The target is the molybdopterin synthase sulfur carrier subunit from Candidatus Lokiarchaeota.

Target sequence: MLKDFNVINIKTSFLSLLADIVGKEEISLSFDSPLTIREILVLLSSMIGRNFEENIFSSMGTLNKYIILGINGKDIRRFDGLDSIIKDGDEISFLPAIAGG

Starting antibody Fv, with its heavy chain (HC) and light chain (LC) each numbered sequentially: VH: QVQLVESGGGVVRPGRSLRLSCAASGFTLSNISMNWVRQAPGKGLEWVAYIRYDGSEKYYRDSVKGRFTISRDDSKNTLYLQMNSLRTEDTAVYYCARLQGQPSSPFLHISFGEVWGLGTTVTVSS VL: DIVMTQSPLSLSVTPGEPASISCRSSQSVVYYLNVNVLDWYLQKPGHSPQLLIYLASRRASGVPDRFSGSGSGTEYTLKISRVEAEDVGVYYCMQSKDVPLTFGQGTKLEIK

Computed backbone of the complex, before any changes:
């Protein structure tokens, strides 16, 4: 258990294919300060690996349009999108789009 | 109180093997991705190997690929580096490290952050 | 491999004065979503490395605010606004965009 002075603890959850790629349906993450969703996605991608990367990012380097992201059960579009600040205790949900593509 | 302690270093001749261990205390290694980084005498830092938090992926720098094997035993809270066919250019202090952004267990109030071990010295000489 | 090049390789600073260290990458270390995956480490004499800055500009826990990072693309800078005696050591930049992870050569900071 690391000793930290300014720690943000969050939970991330994954469904369907993403959970299989991660190897868990949810993981806990800790950071030194509040981060944007944008920054958290990049840190997660570097930790989880290429299969995750290929599923959440487009070839243009943007978020795949079929990925639905939520903060505490609400779509990030109800906040500041990828620039939404994640705070201690928040839960991020990753949902691949299932239909209607 | 959080600490990584490497052991298993020593002086060996080229072609021999060593197994490095990295014991964690003050936190658990389970579900944490880990790295080995080395530093030759008087030189800079050089990344060596990575193992994914669930052990499913491993990456190596080209110069050690095929000779070194990273592994983990989460029941013993220990990371390993098996180093075979050692060469003089493998002489270095070896650090195990948890780098920034690594996942942590959801059932513990574990602080995220980078952690480096104290280092263990490997000397390969004739 | 992405080659990280630091300058200067050695820096001698009077206490209280600023210091600046550059890091240039052979390829962009801008990752998806325009995030810069460039970290700065300090290795104090006789110690293991410690993280100072991650994602180019985020200060690690416990790092004094006199340390700041900036840059994008292939050019990054670590600044120390007022150098103190405890800042002595070797500073490394590192990219985590591509495997293998690579460090700069290091910049040794000394007190005049």
């Amino acid at each position: 258990m690391l000793k930290d002075f300014n720690v943000i603890n969050i939970k991330t959850s994954f469904l369907s294919l993403l959970a299989d790629i991660v190897g868990k349906e949810e993981i806990s993450l800790s950071f030194d300060s509040p981060l944007t969703i944008r920054e958290i996605l990049v840190l997660l991608s570097s930790m989880i690996g290429r299969n995750f990367e290929e599923n959440i990012f487009s070839s243009m380097g943007t978020l795949n349009k079929y990925i639905i992201l939520g903060i505490n059960g609400k779509d990030i579009r109800r906040f500041d999108g990828l620039d939404s600040i994640i705070k201690d205790g928040d839960e991020i949900s990753f949902l691949p789009a299932i239909a209607g593509g | 109180q959080v600490q990584l302690v490497e052991s298993g270093g020593g002086v060996v001749r080229p072609g021999r093997s060593l197994r490095l261990s990295c014991a964690a205390s003050g936190f658990t290694l389970s579900n944490i991705s880990m790295n080995w980084v080395r530093q030759a005498p008087g030189k800079g830092l050089e990344w060596v190997a990575y193992i994914r938090y669930d052990g499913s992926e491993k990456y190596y720098r080209d110069s050690v690929k095929g000779r070194f094997t990273i592994s983990r035993d989460d029941s013993k809270n220990t990371l390993y580096l098996q180093m075979n066919s050692l060469r003089t250019e493998d002489t270095a202090v070896y650090y195990c490290a948890r780098l920034q952004g690594q996942p942590s267990s959801p059932f513990l109030h574990i602080s995220f952050g980078e952690v480096w071990g104290l280092g263990t010295t490997v000397t390969v000489s004739s | 491999d992405i080659v990280m090049t630091q300058s200067p390789l050695s820096l001698s600073v009077t206490p209280g004065e600023p210091a600046s260290i550059s890091c240039r990458s052979s390829q962009s270390v801008v990752y998806y979503l325009n995030v810069n995956v460039l970290d700065w480490y300090l290795q104090k004499p006789g110690h293991s490395p410690q993280l100072l800055i991650y994602l180019a500009s985020r200060r690690a826990s416990g790092v004094p605010d006199r340390f700041s990072g900036s840059g994008s693309g292939t050019e990054y800078t670590l600044k120390i606004s007022r150098v103190e005696a405890e800042d002595v050591g070797v500073y490394y930049c590192m990219q985590s965009k591509d495997v293998p992870l690579t460090f700069g050569q290091g910049t040794k900071l000394e007190i005049k």

All structures and binding effects described here are predicted by computation, not measured at the bench.

The first mutant is HC F107Q, in CDR-H3, where the phenylalanine has no lasting contact with the target. Predicted binding is improved, and this becomes the working design. The glutamine does not engage the target either, while HC S104 loses its hydrogen bond to the backbone of target S28 and LC Y31 stops resting on target S45. The contacts do not explain the gain; a polar side chain may simply suit this part of the loop.

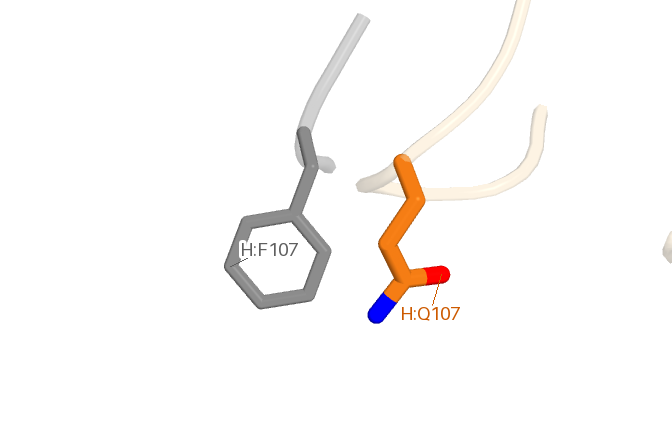
HC F107Q, with the old side chain in gray and the new in orange; target residues, blue in the close-ups, are too distant to appear here. The close-ups each come from a single predicted structure, whose polar contacts are dashed; the text counts only contacts that most of the models share.

HC D54T replaces a CDR-H2 aspartate that only grazes target V22. Predicted affinity decreases, so the aspartate stays. The threonine finds no steady partner. With so little contact at stake, the cost may come from putting a neutral, branched residue into the loop.

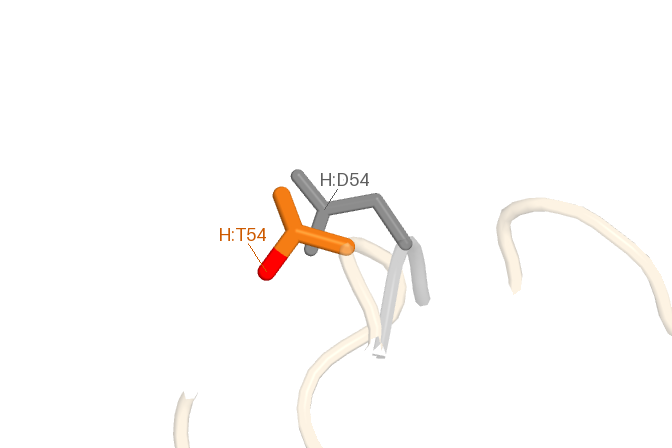
HC D54T, with the earlier binder superposed on the new pose and no target residue near enough to draw.

In CDR-L2, LC L55 lies against target E39 and L43. With LC L55E, predicted binding is sharply reduced, and the mutation is dropped. The mutant cannot be placed reliably on the target, so its contacts are unknown. A carboxylate is probably a poor substitute for a fitted hydrophobic side chain, particularly beside the negative charge of target E39.

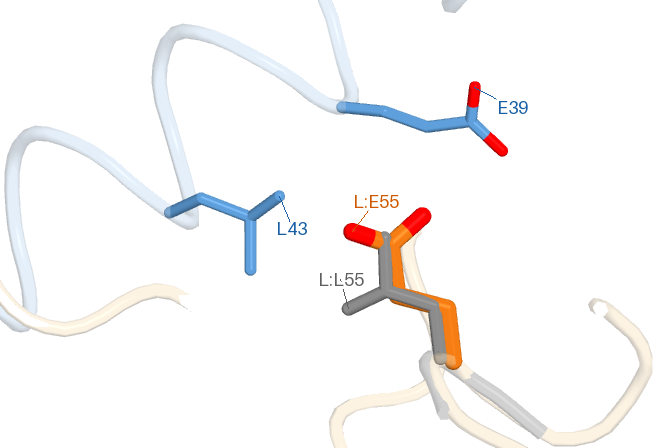
LC L55E superposed on the earlier design's pose, beside target E39 and L43.

HC R52Y changes a CDR-H2 arginine that hydrogen-bonds to the backbone of target I21 and V22 and leans on target I48. Predicted binding is essentially unchanged, and the working design keeps the arginine. The tyrosine holds no contact of its own, but HC H109 gains a hydrogen bond to target S30, which may offset some of the loss.

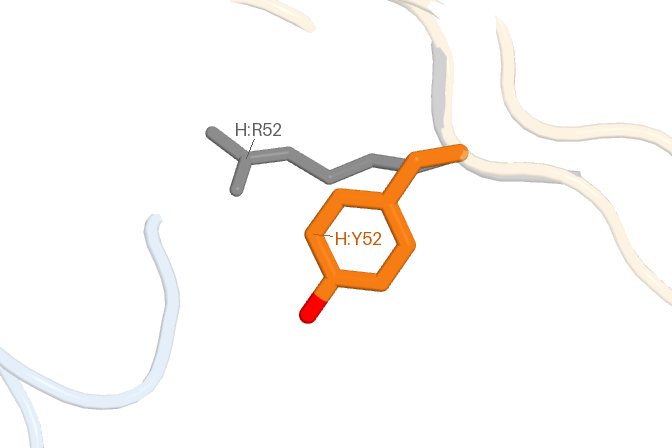
HC R52Y, with the earlier binder overlaid on the new pose and no target residue within drawing range.

LC L55Y returns to the leucine that covers target E39 and L43, this time with an aromatic ring. Predicted affinity decreases steeply, and the leucine stays. Again no trustworthy pose emerges. Since tyrosine is neutral, charge repulsion cannot account for both results, and the site more likely needs the size and aliphatic shape of leucine.

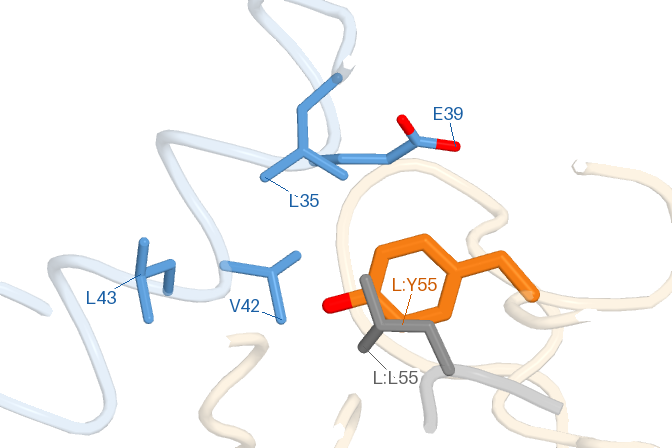
LC L55Y, shown with target L35, E39, V42 and L43.

Next door, LC Y54A truncates a framework tyrosine that brushes target D32, S33, L35 and L43. The mutation is predicted to be very harmful and is discarded. The alanine makes no steady contact and the backbone of LC S61 loses its hydrogen bond to target D32, although LC R58 gains one to the backbone of target P34. The ring may fill space and support CDR-L2, doing more than its light contacts suggest.

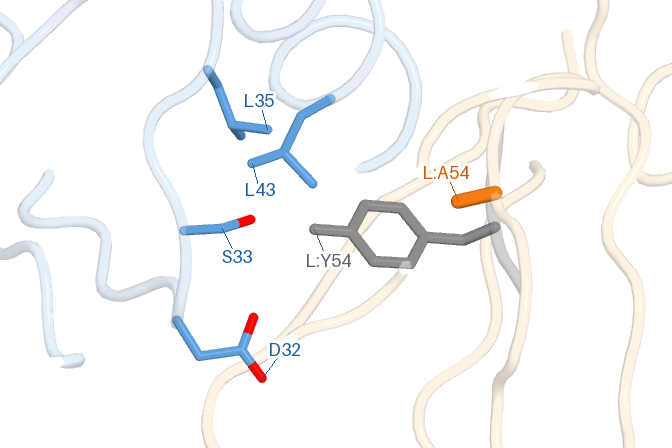
LC Y54A, shown with target D32, S33, L35 and L43.

HC Q100Y alters a CDR-H3 glutamine that has no stable target contact in the working design. Predicted affinity stays about level, and the mutation is not adopted. The pose shifts, with the tyrosine settling against target L43 and LC Y54 now hydrogen-bonding to target S33 and packing against target L35. The rearrangement may cost about as much as these contacts return.

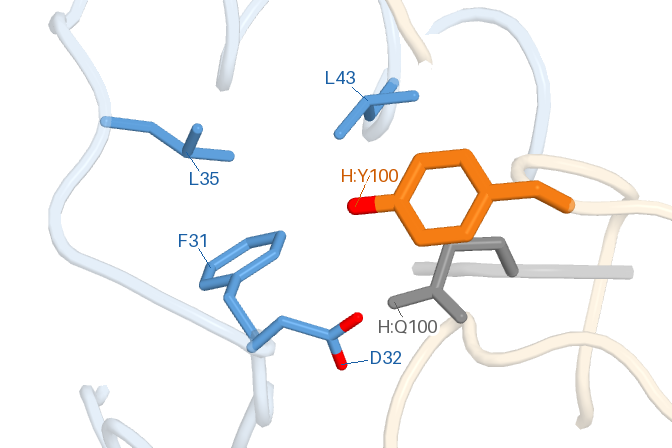
HC Q100Y, shown with target F31, D32, L35 and L43.

LC L33, in CDR-L1, nestles among target R38, L41, F57, T62, L63 and L82, while its backbone hydrogen-bonds to target R38 and G61. LC L33Q greatly reduces predicted binding and is rejected. The glutamine hydrogen-bonds to target R38 and the backbone of target M60, and LC Y32 makes new contacts with target R38, V42 and E53, but the leucine's packing is gone. Polar bonds apparently cannot replace the filling of this largely hydrophobic pocket.

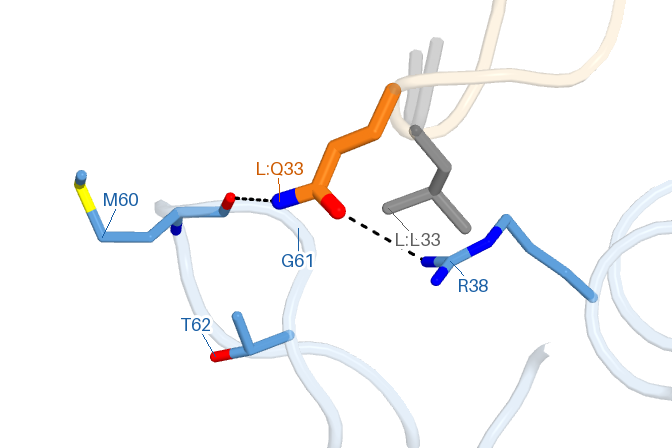
LC L33Q, with the earlier binder superposed on the new pose, near target R38, M60, G61 and T62.

Back in CDR-H3, HC H109P replaces a histidine that has no regular partner on the target. Predicted affinity increases, and the proline joins HC F107Q in the working design. It makes no steady contact itself, but HC Y53 now packs against target K24, HC S104 hydrogen-bonds to target S30, and LC R58 bonds to the backbone of target P34. Proline restricts the backbone and may hold the loop in a shape that seats the antibody better.

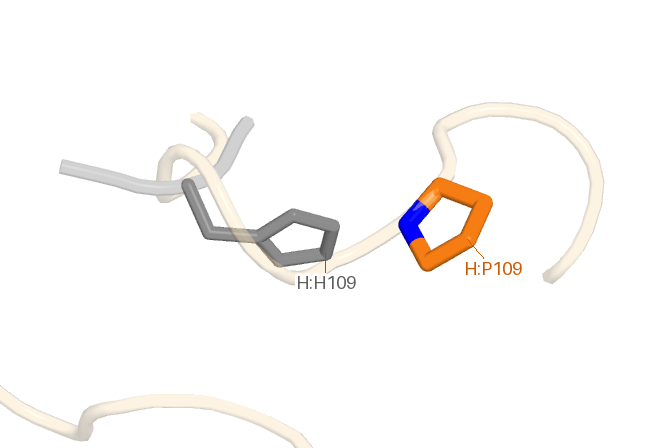
HC H109P, with the earlier binder overlaid on the new pose and no target residue close enough to show.

LC Y31S removes a CDR-L1 ring that spreads over target V42, S45, E53 and F57, with hydrogen bonds to that serine and glutamate. The mutation is predicted to be harmless, but brings no clear gain and is left out. The new serine only skims target V42, E53 and M60. Its neighbours adjust: LC Y32 takes over the backbone bond to target G61 from LC L33, which trades packing on target R38 for V42. This reshuffling may compensate for the missing ring.

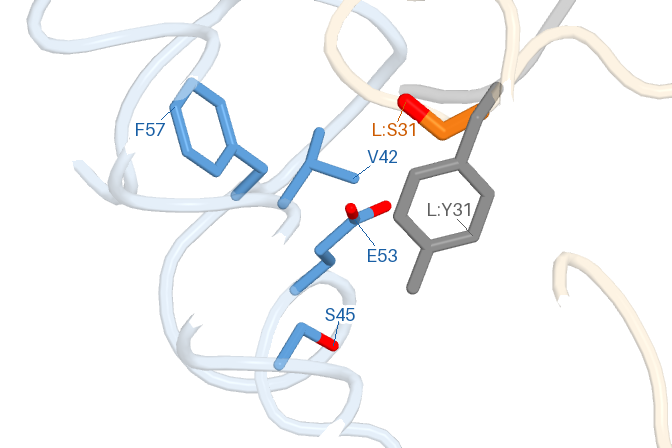
LC Y31S, shown with target V42, S45, E53 and F57.

In CDR-H1, HC S33 hydrogen-bonds to the backbone of target M47. With HC S33G, predicted affinity decreases greatly, so the serine is retained. Glycine has no lasting contact with the target. Loss of the hydrogen bond, with nothing in its place, is the likely cause, perhaps compounded by a looser backbone.

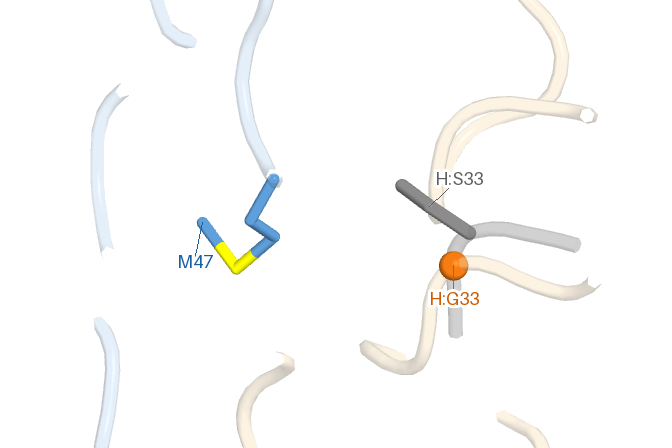
HC S33G, shown with target M47.

LC V35Y enlarges a CDR-L1 valine that sits against target R38 and V42. Predicted binding is severely reduced, and the valine remains. There is no dependable pose from which to read new contacts. Most plausibly, the space against this target helix admits a compact side chain but not a tyrosine.

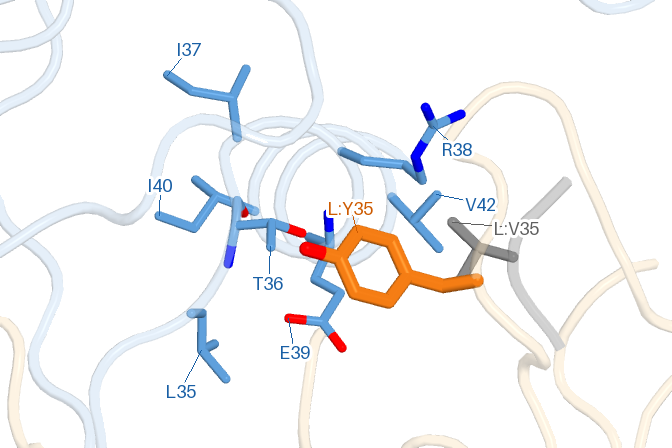
LC V35Y superposed on the earlier design's pose, with target L35 through I40 and V42.

HC Y53F takes the hydroxyl off a CDR-H2 tyrosine that hydrogen-bonds to the backbone of target V22 and rests on target K24, M47 and I48. This is predicted to be harmful and is not kept. The phenylalanine makes only glancing contact with target V22, M47 and I48, while HC P103 comes off target I27 and HC S104 loses its bond to target S30. The hydroxyl seems to pin the ring where it can pack.

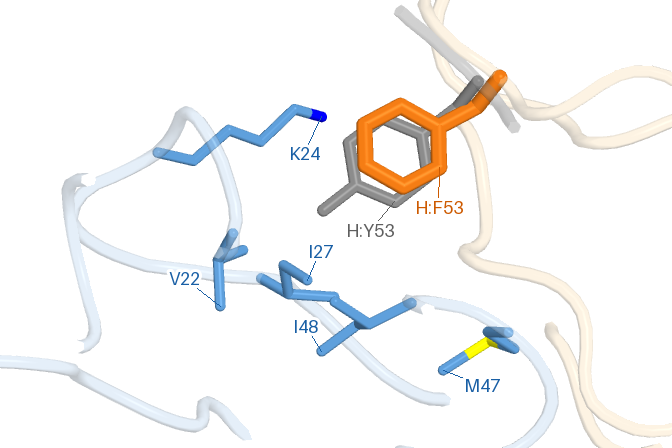
HC Y53F, shown with target V22, K24, I27, M47 and I48.

HC S104Q lengthens the CDR-H3 serine that hydrogen-bonds to target S30. Predicted binding is about unchanged, and the working design stays as it is. The glutamine lies along target L29 and S30, apparently an even exchange of a hydrogen bond for packing on this strand.

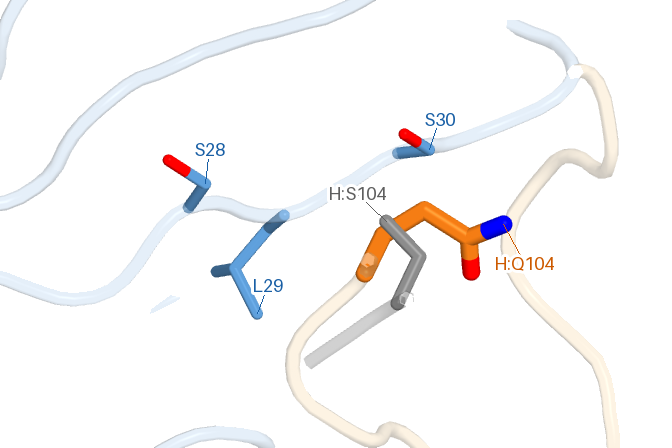
HC S104Q, shown with target S28, L29 and S30.

In the same loop, HC G101L adds a side chain where glycine just reaches target L29 and M47. Predicted affinity decreases sharply, and the glycine is kept. In a shifted pose, the leucine meets target L43 and bonds through its backbone to target S46, which HC P103 also contacts. However, HC N31 loses its hydrogen bond to target K24, and HC S33 and Y50 lose theirs to the backbone of target M47. The extra bulk probably pushes the heavy chain out of register.

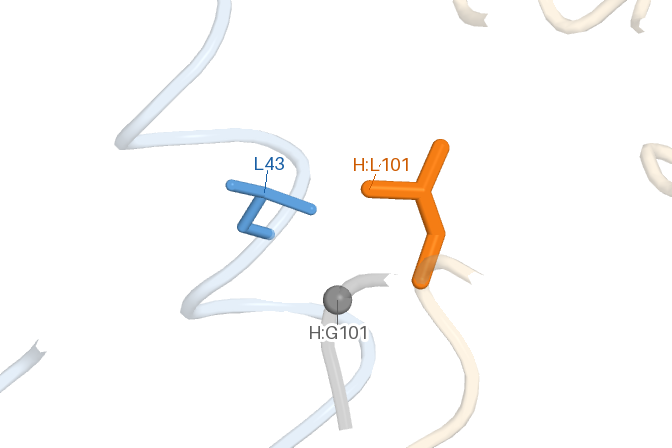
HC G101L, with the earlier binder superposed on the new pose, beside target L43.

HC S33M revisits the CDR-H1 serine bonded to the backbone of target M47. Predicted binding is reduced, though less than with glycine, and the serine stays. The methionine packs against target M47, and HC P103 and P106 pick up target L29 and S28, respectively. Meanwhile HC Y50 and R52 lose their bonds to the target backbone at M47 and I21, and HC Y53 leaves target K24. Packing appears to repay only part of what the small hydroxyl side chain provides.

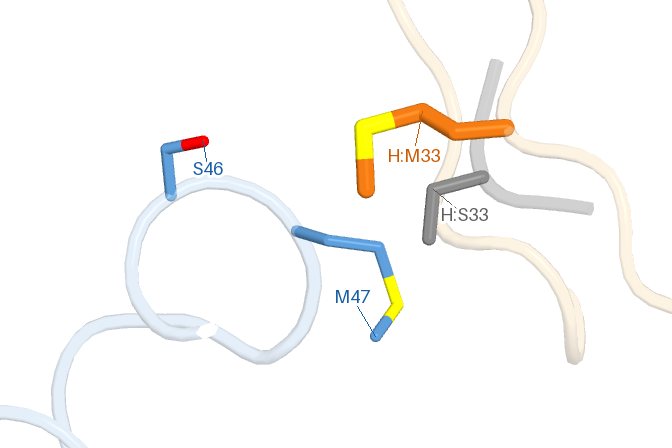
HC S33M, shown with target S46 and M47.

HC I110W puts a large ring in place of a CDR-H3 isoleucine in marginal contact with target S30. The mutation is predicted to be harmful and is set aside. The tryptophan gains no steady hold and the pose moves, separating HC Y53 from target K24 and HC P103 from target I27, and breaking the bond between HC S104 and target S30. Its bulk likely disturbs the seating of the loop.

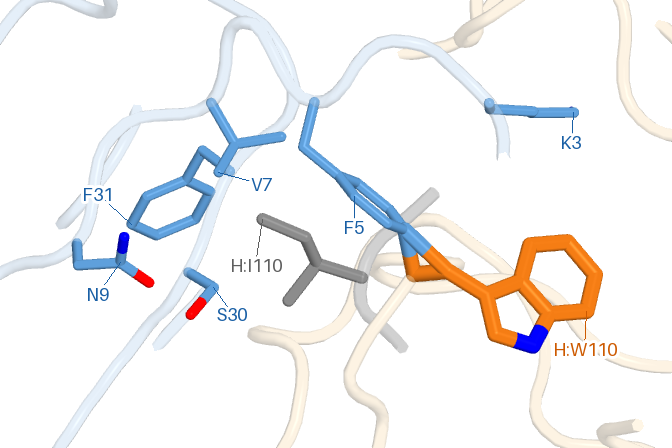
HC I110W, shown with target K3, F5, V7, N9, S30 and F31.

HC S111G removes the side chain of the adjacent serine, which lightly touches target D32. Predicted binding is improved, and the mutation enters the working design. The glycine has no steady target contact. LC Y54 now packs against target L43, while HC P103 loses target I27 and HC S104 loses its bond to the side chain of target S30. These changes do not clearly explain the gain, though glycine may allow a less strained loop.

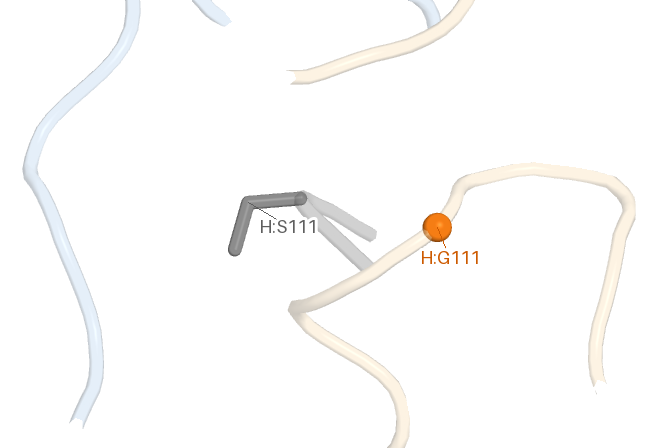
HC S111G, with the earlier binder overlaid on the new pose and no target residue near enough to appear.

The best design overall carries HC F107Q, H109P and S111G, and its predicted binding is greatly improved over the start, with a confidently modelled interface.

Final sequence: VH: QVQLVESGGGVVRPGRSLRLSCAASGFTLSNISMNWVRQAPGKGLEWVAYIRYDGSEKYYRDSVKGRFTISRDDSKNTLYLQMNSLRTEDTAVYYCARLQGQPSSPQLPIGFGEVWGLGTTVTVSS VL: DIVMTQSPLSLSVTPGEPASISCRSSQSVVYYLNVNVLDWYLQKPGHSPQLLIYLASRRASGVPDRFSGSGSGTEYTLKISRVEAEDVGVYYCMQSKDVPLTFGQGTKLEIK

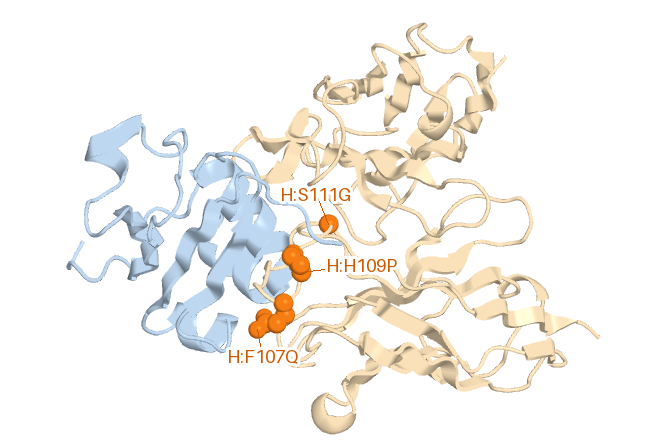
The whole final complex, with the target in pale blue, the binder in pale orange and the side chains that differ from the start as orange spheres.

On the light chain, the predictions favor closely fitted hydrophobic residues: LC L33 in the pocket around target L41, F57, L63 and L82, a compact LC V35 against target R38 and V42, and LC L55 over target E39 and L43, with the ring of LC Y54 alongside. LC R58 adds a modelled salt bridge to target E39, though no mutant tests it.

On the heavy chain, they favor hydroxyl groups that reach the target backbone, from HC S33 to target M47 and from HC Y53 to target V22, along with aspartate at HC 54 and glycine at HC 101. HC R52, HC S104 and LC Y31 also contact the target, yet each tolerates the substitution tried. The predicted gains all come from CDR-H3 residues without steady target contacts, a glutamine at HC 107, a proline at HC 109 and a glycine at HC 111, which suggests that they act through loop shape.

The predictions argue against a polar residue at LC 33, an acid at LC 55, aromatic bulk at LC 35 or 55, and truncation of LC Y54. They likewise disfavor losing the hydroxyl at HC 33 or 53 and enlarging HC 101 or 110.